# A nanobody against a ribosomal subunit interface protein

The surface covered on this ribosomal subunit interface protein spans helical stretches and nearby loops, mixing exposed hydrophobic side chains with charged ones. The binder is a 114-residue nanobody. All complexes here are modeled, and all binding outcomes are predictions drawn from them rather than measurements.

Target sequence: MQVIVESKNLEVTKAIREFAEKQARKLSKLSGRITRIRLFLETIPKKRNDPHANTVTYEVEVPGKNVVITSKAVDMYEAIVAATNTAARRMRKQFEKKITKRRSKIEEE

Starting nanobody: QVQLVESGGGLVQAGGSLRLSCAASGSISSYLPPGWYRQAPGKQRELVAAIFSDGSTYYADSVKGRFTLSRDNAKNTVYLQMNSLKPEDTAVYYCNVDGNRQYWGQGTQVTVSS

The predicted pose of the binder on its target:
């Protein structure tokens, strides 16, 4: 599984990059089908305490479909964790949907 | 507008405990995530524990189960209780309400001897 951290309008520090990579690798434990995770980090510093100043976009690549999640927070570390949690929840729902569809097929036969 | 003072560091033997305090002067916005960071020599500053704006807590995997974050809003203070300390926890510890900001105090040194 490949993890790529990119940024716009912000110099990504080694500390933030390391943090983002560690968070993203936690998603690999949800499914072996994840081939790539790409994170896009963006800061728009308008006000010091702006709860929308930091944006993290997760692009989770699975065979046949990409899942895209966006989260915003007042702090970049918080935005990264929020996006990771949302991605994990989204991936679990995708697995539950596929399990239900497979079971319905078996019952019809 | 927020001034942060870290305290409570020191020298302790492995397996010991310390409680760090982060006292804030001035207003703390409910949108700022109060948190503890640390920096060991030759390493990047890393997030150790935080109370995020949604009220949830975060702990780095390296400290989960050993460190406990708490907040006393009446005293405008955040605490980090550090138990079962290891030499790898040796670092300067900083508190901050915004990990991207320039408001970093001098920090408090924690040294864990084997």
């Amino acid at each position: 599984m490949q993890v790529i951290v990119e940024s716009k309008n912000l110099e990504v520090t080694k500390a933030i990059r390391e943090f983002a990579e560690k968070q993203a690798r936690k998603l690999s434990k949800l499914s072996g089908r994840i081939t790539r995770i790409r994170l896009f980090l963006e800061t728009i510093p308008k006000k010091r305490n702006d709860p929308h100043a930091n944006t993290v976009t997760y692009e989770v690549e699975v065979p046949g479909k990409n899942v895209v999640i966006t989260s915003k927070a007042v702090d970049m570390y918080e935005a990264i964790v929020a996006a990771t949690n949302t991605a994990a929840r989204r991936m679990r729902k995708q697995f539950e949907k596929k399990i239900t569809k497979r079971r319905s097929k078996i019952e019809e036969e | 507008q927020v001034q942060l003072v870290e305290s409570g560091g020191g020298l302790v033997q492995a397996g010991g405990s310390l409680r760090l305090s982060c006292a804030a002067s001035g207003s703390i916005s409910s949108y700022l995530p109060p948190g503890w960071y640390r920096q060991a020599p030759g390493k990047q500053r890393e997030l150790v524990a935080a109370i995020f704006s949604d009220g949830s807590t975060y702990y780095a995997d390296s400290v989960k189960g050993r460190f406990t974050l708490s907040r006393d809003n009446a005293k405008n203070t955040v605490y980090l209780q550090m138990n079962s300390l290891k030499p790898e926890d040796t670092a300067v510890y900083y508190c901050n309400v915004d990990g991207n900001r320039q408001y970093w105090g001098q920090g408090t040194q924690v040294t864990v001897s084997s």

Residues are numbered sequentially along each chain, with no antibody scheme. On the target, F19 and K26 lie on one helical stretch, and Y77, E78 and V81 on another, just after a loop bearing V74 and D75. A separate loop carries R48 and N49. Every mutation is in the nanobody, and each variant is compared with its parent sequence, the best design up to that point.

## 1. G99->L/Q102->R

In CDR3, G99 makes a backbone hydrogen bond to target D75, while Q102 has no consistent contact. The pair is predicted to be strongly unfavorable for binding and is dropped. The variant cannot be placed reliably on the target. Replacing glycine restricts the backbone and adds bulk, which this setting may not accommodate, but either mutation could be responsible.

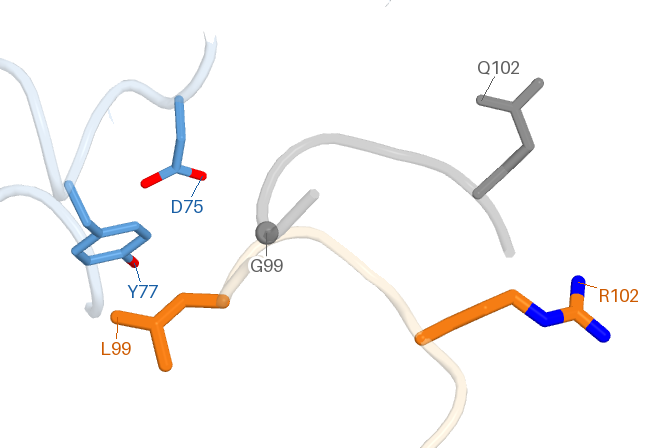
G99->L/Q102->R near target D75 and Y77, with old side chains gray, new ones orange and target residues blue. Only one of the repeated predictions is pictured each time, with dashes for its possible hydrogen bonds; the description keeps to bonds found in a majority of the models.

## 2. F52->R/G99->I

F52 in CDR2 rests against target E78 and V81, and G99 again gives up its place beside target D75. This variant is likely to bind far less avidly than the parent sequence, which stays. No dependable binding mode emerges. Arginine might in principle pair with the glutamate, but it is a poor partner for valine, and the bulk added at 99 may also count.

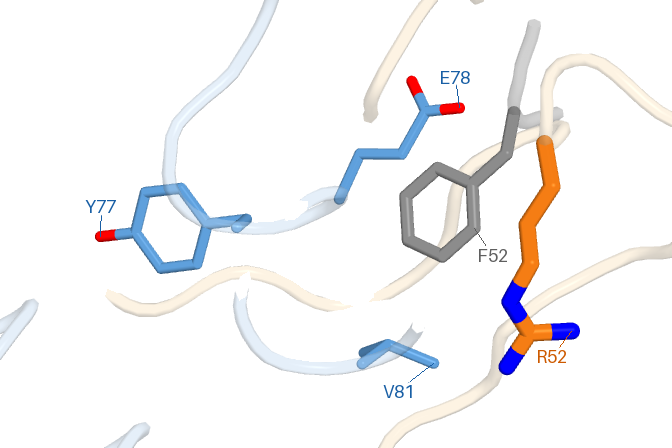
F52->R laid onto the parent's pose, with target Y77, E78 and V81.

## 3. D54->K/Q102->R

D54 in CDR2 puts a negative charge close to target E78, and Q102 has no stable partner. In terms of binding, the pair presumably makes the nanobody superior to the parent sequence, and both mutations are carried forward. K54 only grazes target E78, and R102 finds no lasting contact. Relief of charge repulsion is a plausible reason, although the two mutations are not tested separately.

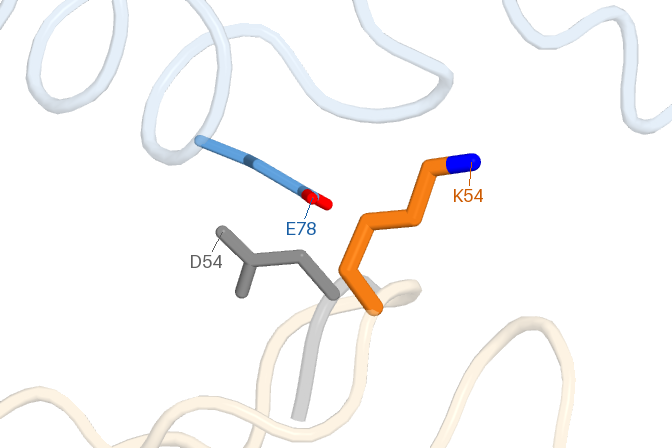
D54->K beside target E78.

## 4. S53->D/N100->D

S53 in CDR2 hydrogen-bonds to target E78 through both backbone and side chain. N100 in CDR3 merely brushes target I16 and T43. The combination is computed to be highly unfavorable for binding and is discarded. The model gives no trustworthy complex. Aspartate at 53 would swap a hydrogen-bond donor for a negative charge facing glutamate, a likely penalty, though D100 may contribute.

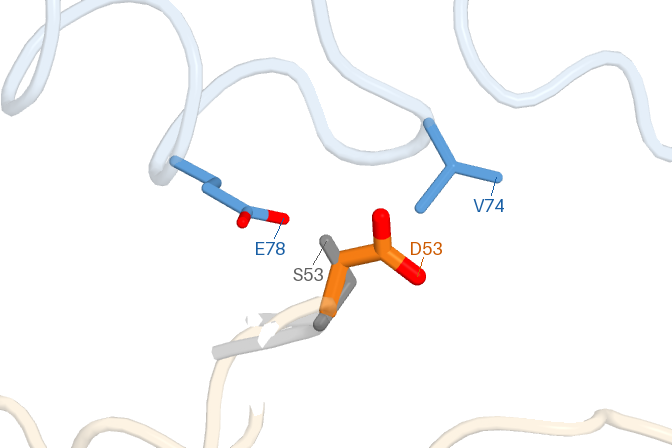
S53->D near target V74 and E78.

## 5. F52->T/G99->N

In the current parent, F52 lies against target Y77, E78 and V81, and G99 keeps its backbone bond to target D75. The variant is expected to bind much less avidly than the parent sequence and is set aside. Its position on the target is uncertain. Threonine is probably too short to cover the same surface as the ring, but the effect of N99 cannot be separated out.

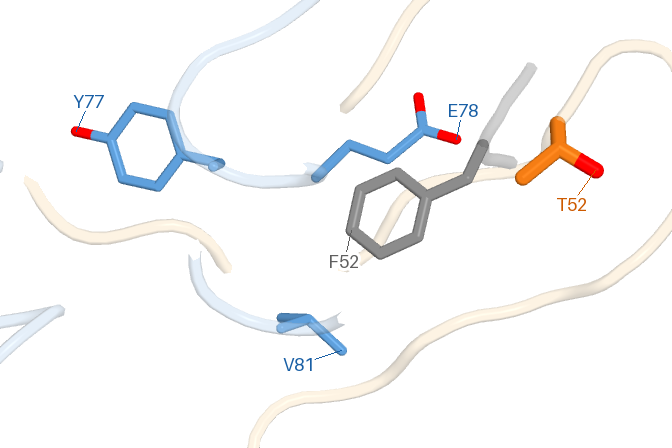
F52->T laid onto the parent's pose, with target Y77, E78 and V81.

## 6. L32->R/Y58->M

L32 in CDR1 touches target N49 and V74. Y58 in CDR2 covers target F19 and V81 and hydrogen-bonds to target Q23. These mutations presumably leave the nanobody a far inferior binder, so the parent sequence stands. No reliable complex is found. Methionine lacks both the ring and the hydroxyl of tyrosine, while arginine brings charge to a partly nonpolar contact, and either could be costly.

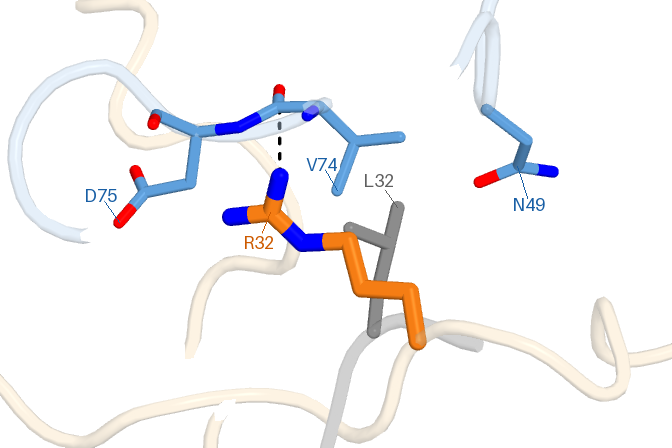
L32->R near target N49, V74 and D75.

## 7. F52->L/N100->D

F52 sits on the target's Y77, E78 and V81, whereas N100 makes only glancing contact with target I16 and T43. The pair is predicted to be very unfavorable for binding and is not kept. The variant has no well-defined placement. Leucine preserves hydrophobicity, so the ring's size or flatness may matter, but D100 also appears in variant 4 and could be at fault.

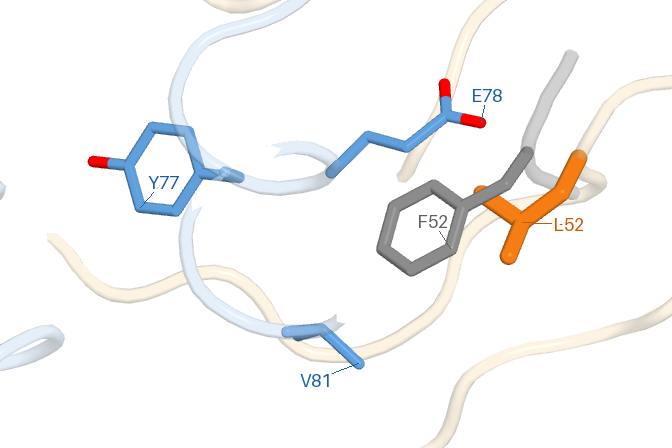
F52->L laid onto the parent's pose, with target Y77, E78 and V81.

## 8. F52->H/N100->T

The same two positions change, one closely fitted to the target helix and the other at the fringe of the interface. This variant is likely to bind far less avidly than the parent sequence, which is retained. Again the docking is unresolved. Histidine's smaller, more polar ring may suit target V81 poorly, though a role for N100 remains possible.

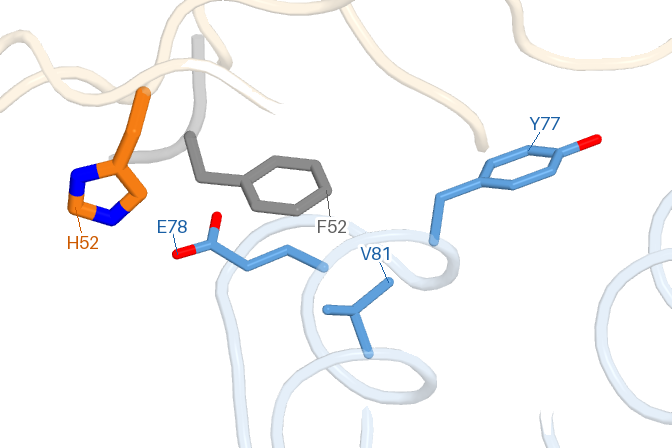
F52->H laid onto the parent's pose, with target Y77, E78 and V81.

## 9. P33->V/G99->L

P33 in CDR1, which touches target V74 in the starting design, has no persistent contact in this parent. G99 still bonds to target D75 through its backbone. Together the mutations presumably make the nanobody a better binder than the parent sequence, and both are adopted.

V33 now meets target D75, and L99 lies against target V74 and D75. Binder R101 gains a salt bridge to target D75 and contact with target Y77, while the K54 backbone hydrogen-bonds to target E78. Binder D98 no longer sits near the like charge of target D75.

G99->L is also part of variant 1, so its effect appears to depend on context. Removing the proline may let the loops settle around the leucine, but K54 is also new since that variant.

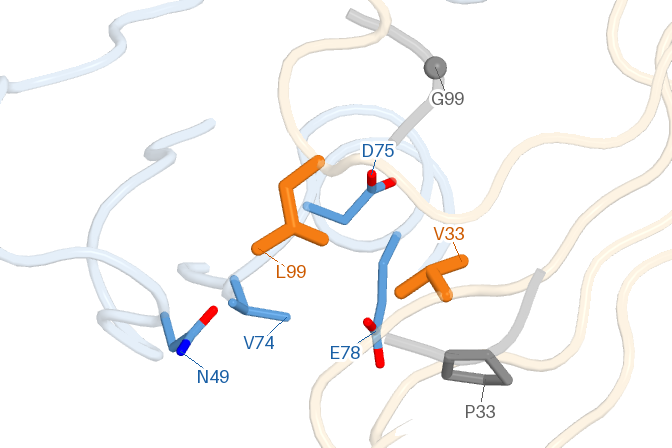
P33->V/G99->L with the old binder laid onto the new pose, near target N49, V74, D75 and E78.

## 10. F52->M/L99->R

F52 contacts target Y77, E78 and V81, and L99 contacts target V74 and D75. The pair is computed to be unfavorable for binding and is dropped. M52 keeps target E78 and V81 but loses Y77. R99 touches target V74 and hydrogen-bonds to target N49, with no salt bridge to D75. The K54 backbone bond to target E78 also disappears. The new polar contact apparently does not make up for the losses.

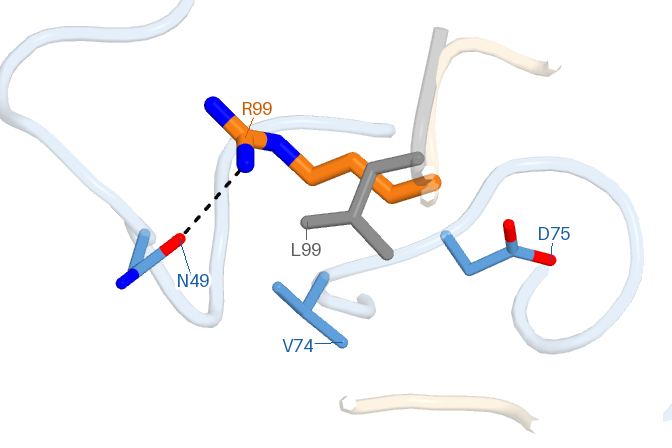
L99->R near target N49, V74 and D75.

## 11. S53->I

S53 supplies backbone and side-chain hydrogen bonds to target E78. The S53->I variant is expected to bind less avidly than the parent sequence and is not kept. I53 preserves the backbone bond and reaches target V74, and binder D61 gains close contact with target K26, but the side-chain bond is gone. This single mutation suggests that a hydroxyl facing the glutamate is worth more than added hydrophobic contact.

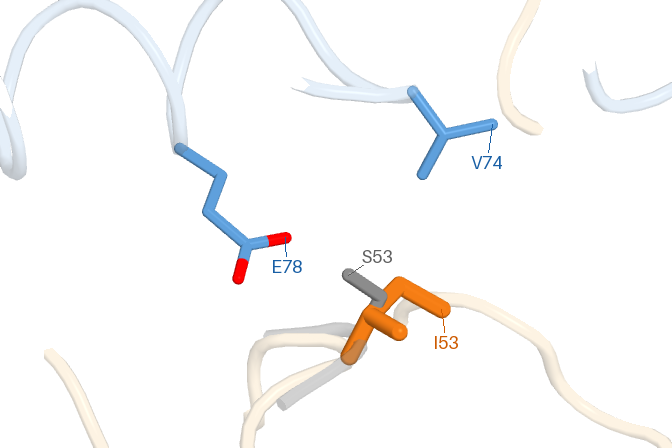
S53->I near target V74 and E78.

## 12. Y58->N

Y58 spans target F19 and V81, with a hydrogen bond to target Q23. Asparagine here presumably makes the nanobody a much poorer binder than the parent sequence, which stays. N58 scarcely reaches either hydrophobic residue and loses the bond to target Q23. The salt bridge from binder E46 to target K22 and the K54 backbone bond to target E78 vanish too. The tyrosine therefore seems to steady the interface beyond its own contacts.

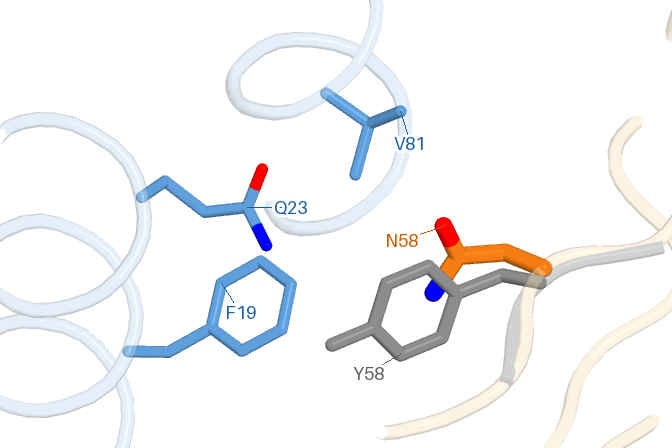
Y58->N near target F19, Q23 and V81.

## 13. Y31->E/Y58->T

Y31 in CDR1 leans on target N49, and Y58 engages target F19, Q23 and V81. The combination is predicted to be strongly unfavorable for binding and is discarded. No credible binding arrangement results. In light of variant 12, a short side chain at 58 could account for this, leaving the effect of E31 unknown.

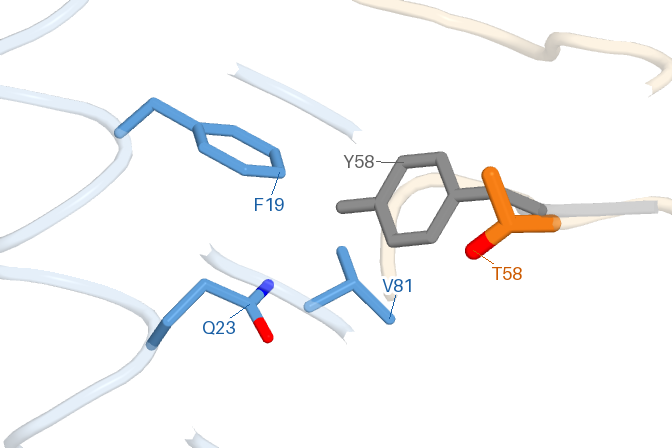
Y58->T laid onto the parent's pose, with target F19, Q23 and V81.

## 14. F52->K/Y58->T

F52 and Y58 both touch target V81, the first extending to target Y77 and E78, the second to target F19 and Q23. The variant is likely to bind much less avidly than the parent sequence and is set aside. It cannot be docked with confidence. Losing both rings probably strips away much of the hydrophobic contact, and any attraction between K52 and target E78 seems insufficient to compensate.

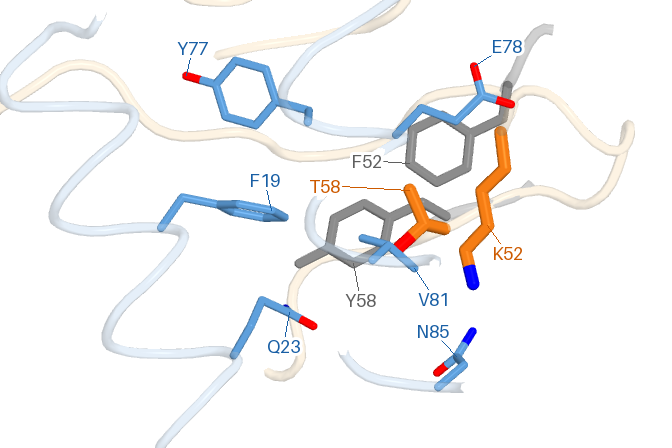
F52->K/Y58->T laid onto the parent's pose, with target F19, Q23, Y77, E78, V81 and N85.

## 15. L99->V

L99 rests on the target loop at V74 and D75. In terms of binding, L99->V presumably makes the nanobody superior to the parent sequence, and it is carried forward. V99 keeps the contact with target V74 and no longer presses on D75. The shorter side chain may preserve the nonpolar pairing without crowding the aspartate, though the contacts alone do not establish why it helps.

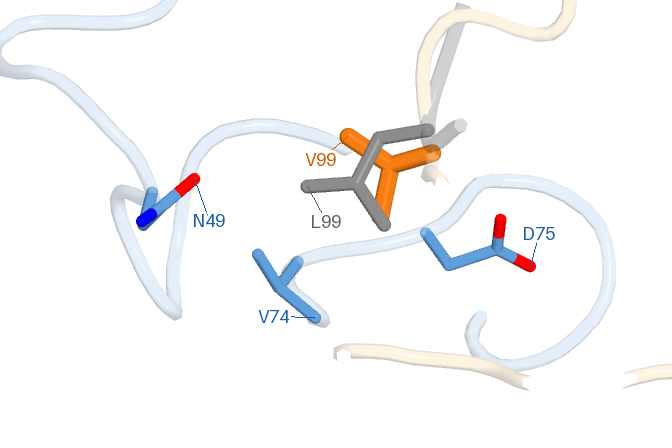
L99->V near target N49, V74 and D75.

## 16. S53->D/R101->E

S53 hydrogen-bonds to target E78, while R101 in CDR3 forms a salt bridge with target D75 and lies against target Y77. The pair is computed to be highly unfavorable for binding and is dropped. The model settles on no reliable complex. Each mutation puts an acid opposite a target acid, so repulsion is the likely cause, with the share of each unknown.

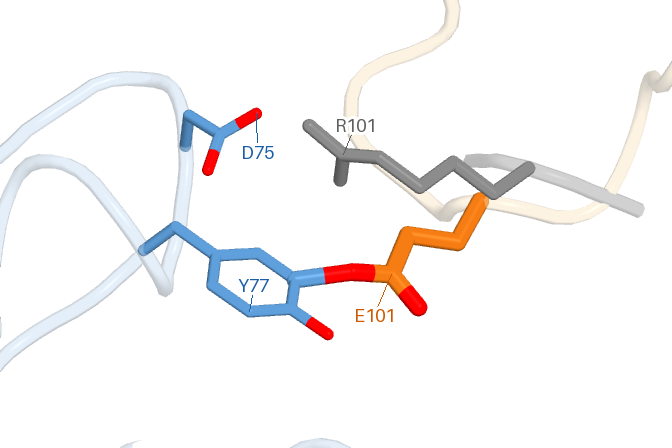
R101->E near target D75 and Y77.

## The resulting design

The best design is variant 15, which carries P33->V/D54->K/G99->V/Q102->R relative to the start. It is predicted to bind far better than the starting nanobody, and its interface is modeled with confidence.

Final nanobody: QVQLVESGGGLVQAGGSLRLSCAASGSISSYLVPGWYRQAPGKQRELVAAIFSKGSTYYADSVKGRFTLSRDNAKNTVYLQMNSLKPEDTAVYYCNVDVNRRYWGQGTQVTVSS

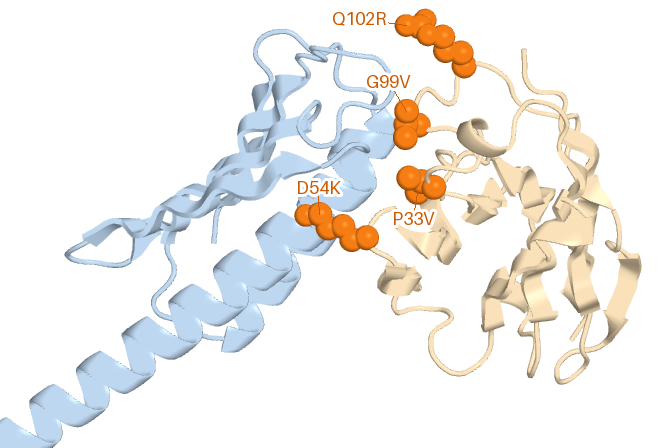
The final complex, with the target pale blue, the binder pale orange and side chains that differ from the start as orange spheres.

## What this target wants

The predictions favor aromatic cover for the target's F19, Y77 and V81. The clearest case is binder Y58, which also hydrogen-bonds to target Q23. Every variant replacing F52 fares worse too, although each carries a second mutation. Framework Y37 and L47 complete this patch but are untested.

Around the target's acidic D75 and E78, the models favor hydrogen-bond donors and positive charge: a small hydroxyl at binder 53, lysine in place of aspartate at 54, and arginine at 101. Binder acids belong opposite the target's lysines, as with E46 at K22 and D61 at K26.

At the target's V74 and D75 loop, the predictions favor a compact hydrophobic residue at binder 99, valine over leucine, in a background that includes V33 and K54. They argue against acids facing D75 or E78, shrinking the aromatics at 52 and 58, and assuming that a substitution at 99 behaves the same in every parent sequence.